Side-chain replacements in a nanobody against a PqqD family peptide chaperone

Target, the HPr-rel-A system PqqD family peptide chaperone of Thioalkalivibrio: MSRRRWQRTDGLQQRTLGQECVVFHPGAGTTHLLTPAAAALMDGLAKGVAMDEAALARHLGLSEKDAEAELGRWLSSLQTADLIREHP

Starting nanobody (VHH): QLQLVESGGGLVQAGGSMRLSCAASGSISSLYMGWHRQAPGKQRELVAAILGGFTYYDDSVKGRFTISRDNTKNTVYLQMNSLKVEDTAVYYCARINVLTSDPDYWGQGTQVTVSS

Structure prediction before any mutation:
């Protein structure tokens, strides 16, 4: 239980436009256009589901070891936008 | 630094097929890789992209183009079928930022010319 787990921020409103995703964060008053890859990452963090980096890598079809640095960078950016939060 | 070298372009008649290759100097297994193209007088546009098991295609090529990769060869492919004259462009392989879609690195490009 030492690995950090991530969870999708509650209350986000999502709409699919083709293969892209628009996410509205009503609490922050911000709107985000997610690339197809970022949308796939957010889908792995469905409401009420917390995942560590290994589980997220498996969701994306990436090897855990190869994805370690890249996935961490993506998660940090999504956290900065408050689209995800670390699970308590 | 990652280096990307495209190959496989050339002249092809409309309706034909062509496969582009992008050889990388290092591992691409965890990277968001894509093919962009730039037609004369136009901006570069993302055509197809791949991350792990997920793919993206622009609507103009969906159903005709297929992106794939071979991680053991550090190579990304673009299979182009049912080519149209409007597909004529320089095609670039790139590593793409997952969150902004901005390319981080570019190859030199390979010309694809589709004649009617």
């Amino acid at each position: 239980m030492s690995r950090r787990r991530w969870q999708r921020t509650d209350g986000l409103q999502q709409r699919t436009l083709g293969q892209e995703c628009v996410v509205f964060h009503p609490g922050a008053g911000t709107t985000h256009l997610l690339t197809p890859a970022a949308a796939a990452l957010m889908d792995g963090l469905a409401k009420g589901v917390a995942m560590d980096e290994a589980a997220l890598a498996r969701h994306l079809g990436l090897s855990e070891k190869d994805a370690e640095a890249e996935l961490g960078r993506w998660l940090s950016s999504l956290q900065t936008a408050d689209l995800i939060r670390e699970h308590p | 630094q990652l280096q990307l070298v495209e190959s496989g372009g050339g002249l092809v008649q409309a309706g034909g097929s062509m496969r582009l290759s992008c050889a990388a100097s290092g591992s691409i297994s965890s990277l968001y890789m894509g093919w962009h193209r730039q037609a004369p007088g136009k901006q570069r546009e993302l055509v197809a992209a791949i991350l792990g098991g997920f793919t993206y295609y622009d609507d103009s090529v969906k159903g005709r183009f297929t992106i794939s990769r071979d991680n053991t060869k550090n190579t990304v492919y673009l299979q182009m079928n049912s080519l149209k004259v409007e597909d004529t462009a320089v095609y670039y392989c790139a590593r793409i930022n997952v969150l902004t879609s901005d390319p981080d690195y570019w190859g030199q490009g390979t010309q694809v010319t589709v004649s009617s």

The site was largely helical. It combined a nonpolar patch, including target A37, A38, L41, W74 and L78, with the acidic target residues D66 and E70 and loop residues such as target Q19 and T35. Numbering is sequential along each chain and follows no antibody scheme, and residues belong to the binder unless identified as the target's.

In the starting design, CDR1 met target D66 and E70 through S29, S30 and L31, and target A37 through Y32. CDR2 laid L51, F54 and Y56 against the surface and formed a backbone hydrogen bond from G53 to target L60. CDR3 placed V98 and L99 on the nonpolar patch. All structures and effects on binding described here were predicted by computation, and none was measured in an experiment.

1. The replacements S29T and Y32F together were predicted to impair binding severely. S29 had hydrogen-bonded to target D66 and Y32 had rested on target A37, but the variant could not be placed reliably on the target. Threonine adds a methyl group and phenylalanine lacks tyrosine's hydroxyl; which of these small changes mattered could not be determined.

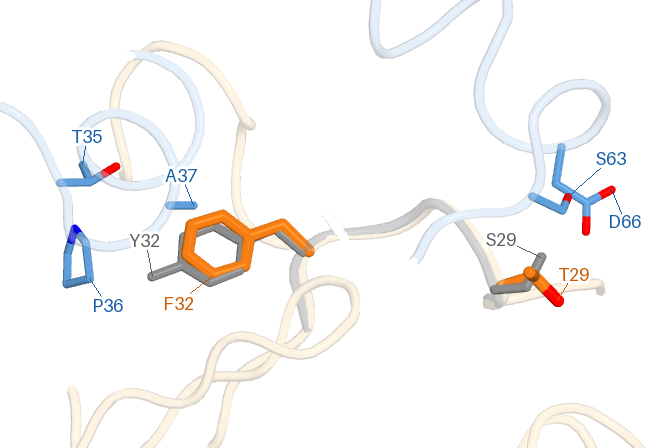
S29T and Y32F overlaid on the earlier pose near target T35, P36, A37 and D66, with old side chains gray, new ones orange and target residues blue. These views use one predicted model apiece and draw its polar contacts as dashes; the text counts only contacts that most of the models share.

2. With Y57Q and V98F, predicted affinity increased. F98 retained the valine's backbone hydrogen bond to target T35 and its contacts with target A37, A38 and W74, and also reached target L41. Y57 had only grazed target Q19, and Q57 made no lasting contact. Better filling of the nonpolar patch was a plausible explanation, although the replacements were not tested separately. Both were carried forward.

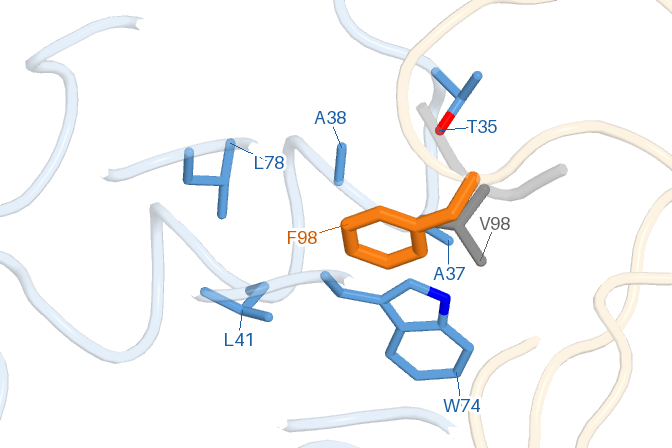
V98F among target T35, A37, A38, L41, W74 and L78.

3. Combining Y56R with the reversion F98V was expected to hurt greatly. Y56 had lain against target Q19 and P36, and F98 had extended to target L41; no dependable binding arrangement emerged without them. A flexible, charged side chain may have been a poor substitute for the tyrosine ring, but its effect could not be separated from the loss of bulk at position 98.

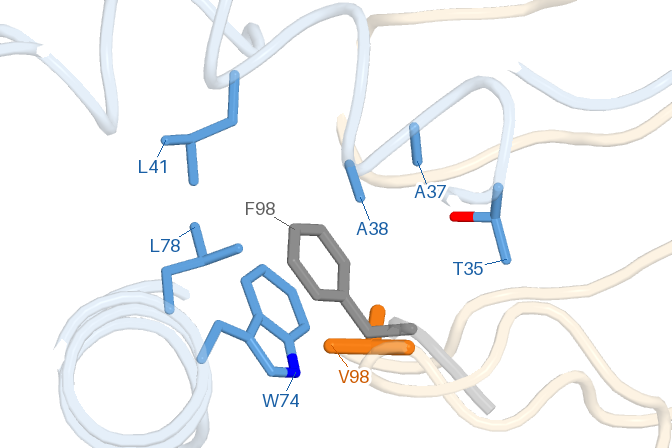
F98V superimposed on the earlier pose, with target T35, A37, A38, L41 and W74.

4. L99F alone was predicted to improve binding. In the best design so far, L99 had merely brushed the target, whereas F99 lay against target L34, S77, L78 and A81. Its neighbour F98 gained contact with target L78, R95 no longer sat close to the like-charged target R73, and Y56 lost contact with target Q19. The larger ring probably covered nonpolar surface that leucine could scarcely reach. F99 was kept.

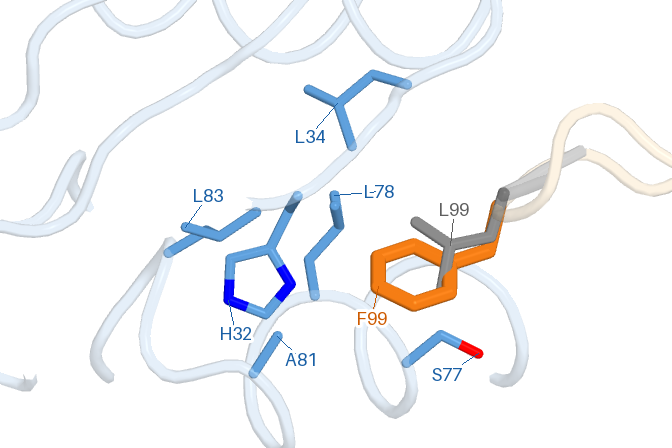
L99F beside target L34, S77, L78 and A81.

5. Y32F and F98P caused a large decrease in predicted affinity, and the variant had no trustworthy pose. In the best design so far, Y32 touched target T35 and A37 and hydrogen-bonded to the latter's backbone, while F98 spanned the nonpolar patch. Phenylalanine has no hydroxyl for such a bond, and proline lacks both an aromatic ring and a backbone NH, so either replacement could have been responsible.

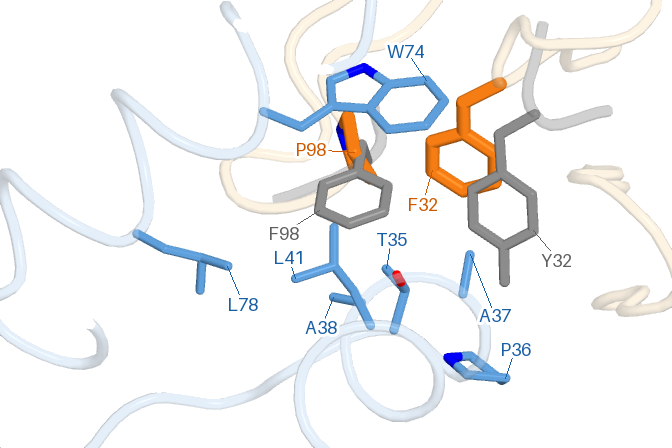
Y32F and F98P with target T35, A37, A38, L41 and W74.

6. F98P paired with F99L was predicted to impair binding greatly. Both rings on the nonpolar patch were removed, and the binder's position became uncertain. This variant differed from the design of trial 2 only by P98, which implicated the proline. It probably gave up the packing around target W74 and disturbed the backbone that bonded to target T35.

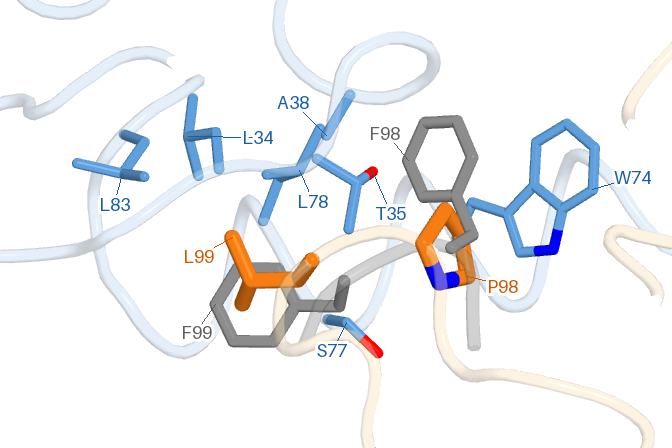
F98P and F99L near target L34, T35, W74, S77 and L78.

7. The single replacement Y32H was expected to hurt. The histidine lay against target P36 and A37, but lacked the tyrosine's contact with target T35 and its hydrogen bond to the backbone of target A37. Elsewhere, D58 lost its hold on target Q19, while Y56 regained contact there. Histidine is also aromatic and polar, but was probably too short to reach the same backbone partner.

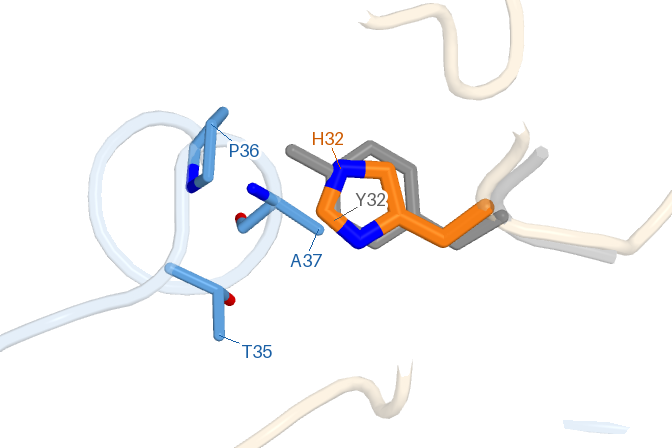
Y32H next to target T35, P36 and A37.

8. Predicted affinity decreased sharply with G52R and F54P. G52 had been in marginal contact with target L60, G61 and L62, and F54 had covered target P36, A37 and A40. The variant gave no credible complex from which to read new contacts. Arginine may have crowded a turn suited to glycine, and proline may have both removed packing and distorted CDR2.

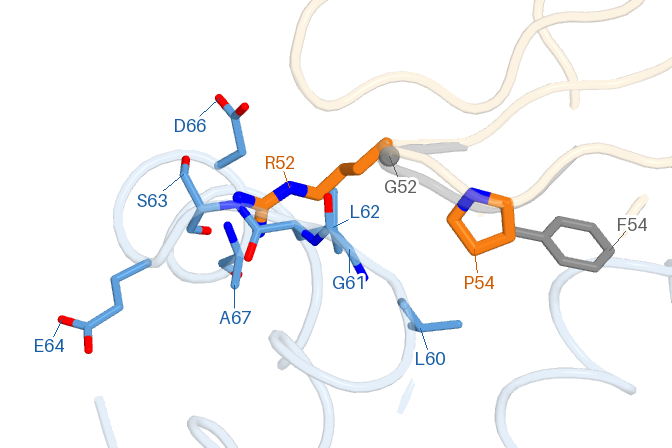
G52R and F54P overlaid on the earlier pose, near target L60, G61, L62 and D66.

9. Introducing S30D and G52D together was expected to hurt considerably. S30 had rested on target D66, and G52 had lain at the edge of target L60 to L62; with the aspartates, no reliable pose was found. Two added negative charges near target D66 and E70 could have been repelled, though losing glycine's flexibility was another possible cause.

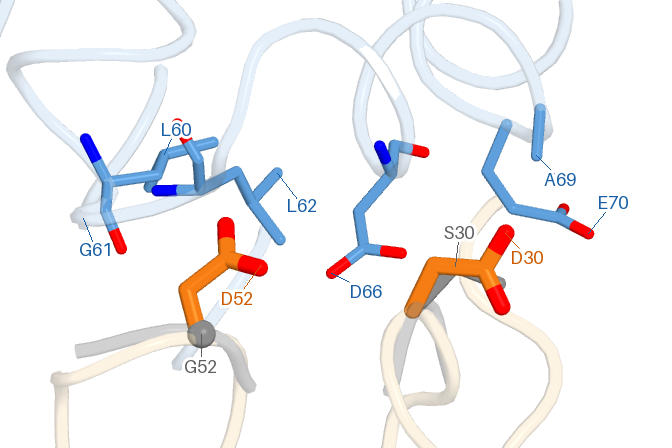
S30D and G52D placed on the earlier pose, with target L60, G61, L62, D66 and E70.

10. Y32A with F99S was predicted to impair binding severely, leaving the binder without a well-defined position. Alanine could not supply the side-chain hydrogen bond from Y32 to target A37, and a small polar serine was unlikely to match F99 against target L34, S77, L78 and A81. The share due to each missing ring remained unknown.

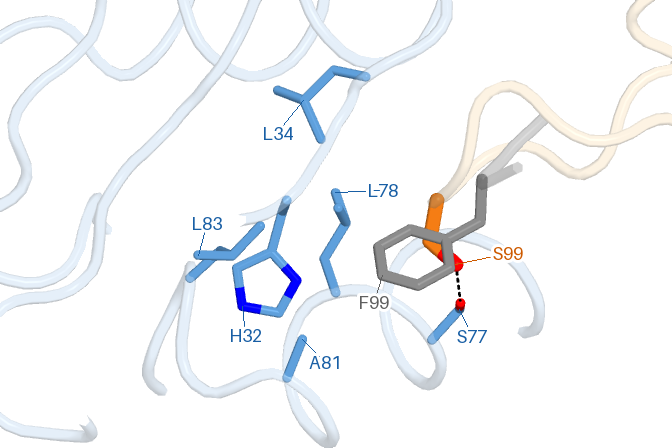
F99S facing target L34, S77, L78 and A81.

11. When L31K and D58H were introduced, predicted affinity increased. L31 had hardly reached target E70, whereas K31 formed a salt bridge with it. H58 stayed against target Q19 without the aspartate's hydrogen bond, and D59 gained contact with the same residue. A positive charge suited to the acidic helix offered a likely reason, but the gain belonged to the pair, and both were retained.

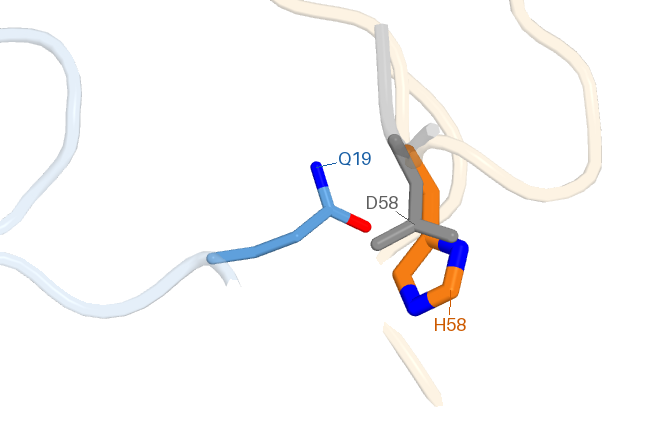
D58H beside target Q19.

12. S29Y produced a large decrease in predicted affinity. Like the serine, Y29 hydrogen-bonded to target D66, and it also pressed against that residue. S30 gained a hydrogen bond to target D66, and F99 gained contacts with target H32 and L34. These contacts did not explain the result, and showed that touching more of the target need not make a better design.

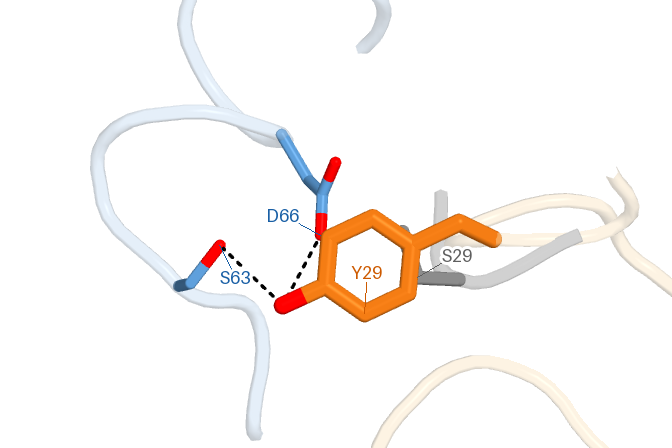
S29Y with target S63 and D66.

13. Y32S and F99L together were expected to hurt greatly. S32 only grazed target A37, without the tyrosine's hydrogen bond, and L99 touched target S77 but not target L78, whereas F99 had touched both. L46 gained contact with target P36, and D59 lost contact with target Q19. The thinner packing agreed with trials 4 and 7, in which the larger side chain was favoured at each position.

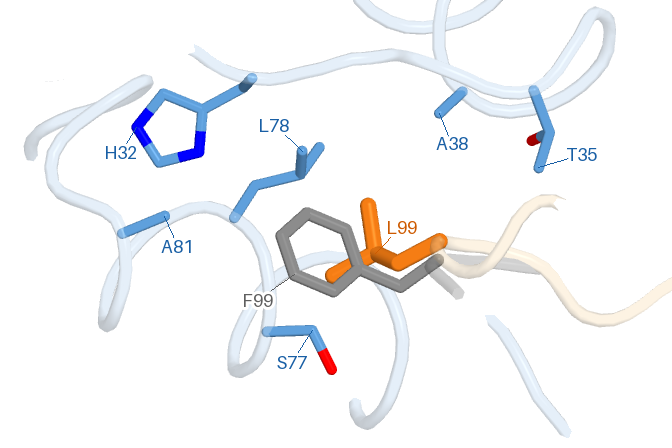
F99L near target H32, S77, L78 and A81.

14. S101N left predicted affinity essentially unchanged. Asparagine settled against target T35, which the serine had only brushed. The closer contact brought no evident advantage, and S101 remained in the best design so far.

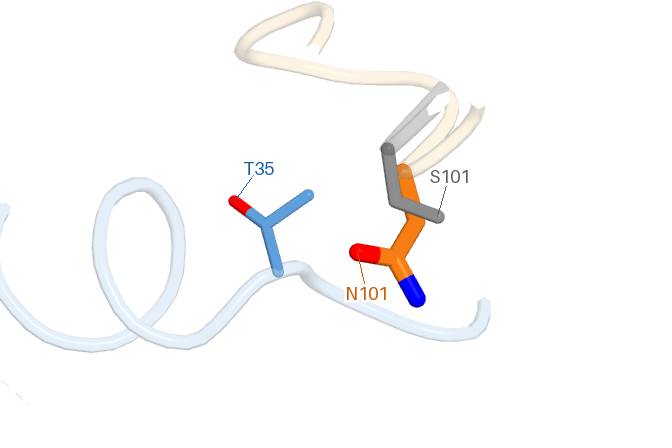
S101N next to target T35.

15. T55A was expected neither to help nor to hurt. Neither threonine nor alanine made a persistent contact with the target, although the flanking F54 and Y56 did. The threonine's hydroxyl and branching thus appeared dispensable, and the replacement was not adopted.

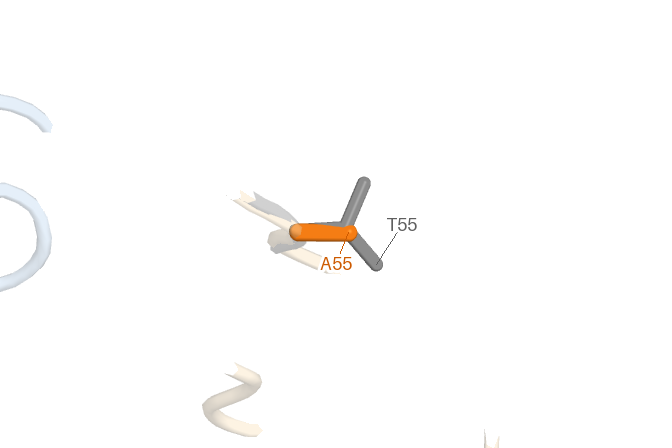
T55A, with no target residue near enough to be drawn.

16. S30D on its own was predicted to impair binding. The aspartate kept the serine's contact with target D66 and extended to target A69 and E70, bringing its negative charge close to that of the glutamate. Repulsion plausibly outweighed the added packing, though the greater size may also have mattered.

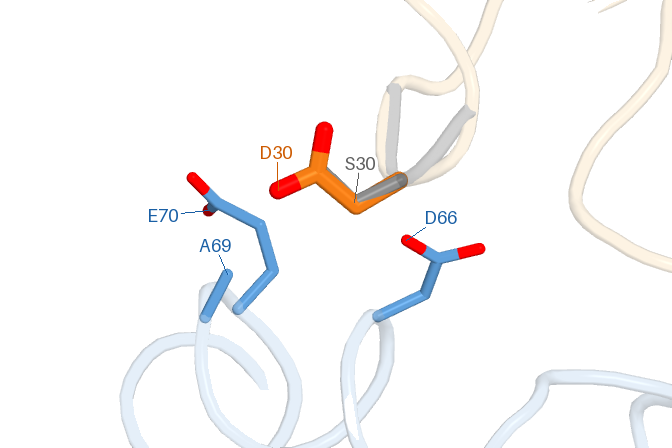
S30D among target D66, A69 and E70.

17. With S30K, predicted affinity decreased steeply. The lysine lay on target A69 and E70 instead of target D66, but formed no salt bridge. The hydrogen bonds from S29 to target D66 and from G53 to target L60 were lost, although L46 and F99 gained contacts. Since both charges fared worse than serine, position 30 probably needed a small side chain that left nearby interactions undisturbed.

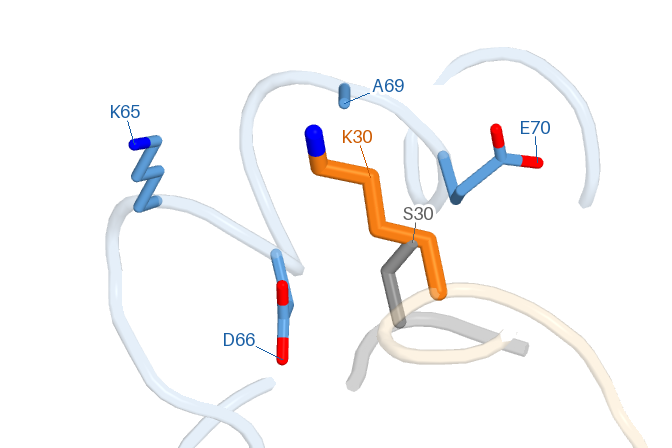
S30K among target K65, D66, A69 and E70.

18. I96L was predicted to improve binding, and was kept. Neither isomer held a steady contact with the target. Elsewhere, L46 gained contact with target P36 and L51 lost contact with target A37. The contacts gave no clear explanation, though an indirect effect on the shape of CDR3 was possible.

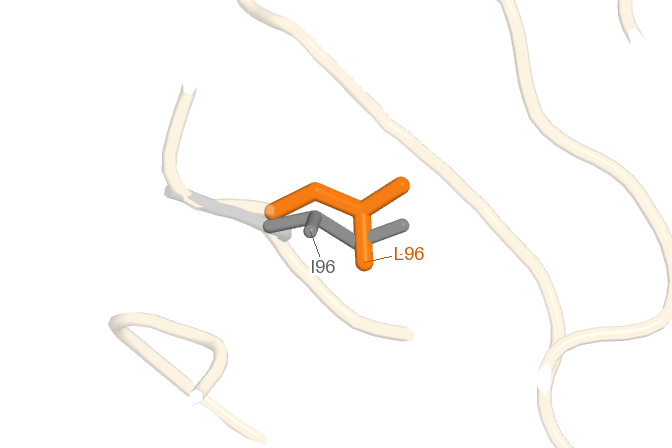
I96L, with no target residue close enough to appear.

The best design overall came from trial 18 and carried L31K, Y57Q, D58H, I96L, V98F and L99F. It was predicted to bind far better than the starting nanobody, and its interface was modelled with confidence.

Final nanobody: QLQLVESGGGLVQAGGSMRLSCAASGSISSKYMGWHRQAPGKQRELVAAILGGFTYQHDSVKGRFTISRDNTKNTVYLQMNSLKVEDTAVYYCARLNFFTSDPDYWGQGTQVTVSS

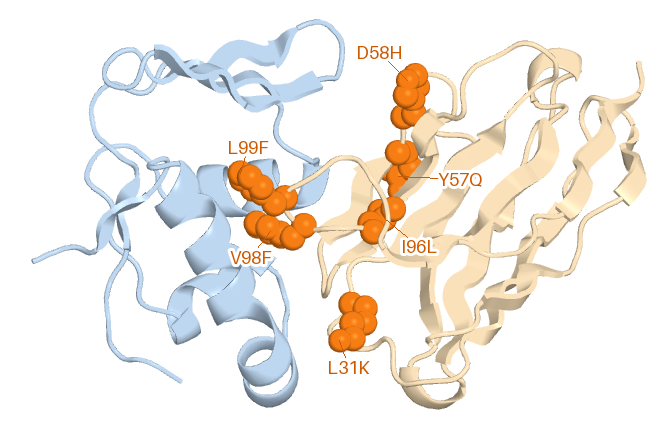
The whole final complex, with the target pale blue, the binder pale orange and side chains that differ from the start as orange spheres.

Against this target, the predictions favoured aromatic side chains on the nonpolar patch: F98 against target A37, A38, L41, W74 and L78, with its backbone bonded to target T35, and F99 against target S77, L78 and A81. They also favoured tyrosine at position 32, long enough to hydrogen-bond to the backbone of target A37. F54 and Y56 covered target P36, and G53, beside G52, bonded to the backbone of target L60 and G61, although none of these CDR2 residues was varied alone.

At the acidic helix, the preferred arrangement was small serines at positions 29 and 30 beside target D66, with K31 paired to target E70. That lysine arrived together with H58, which joined D59 at target Q19. Leucine was preferred at position 96 without a steady target contact, and R95 near target R73 was a possible repulsion left untested. The predictions argued against proline at position 98, smaller side chains at 32 or 99, a bulky ring at 29, and a charge of either sign at 30.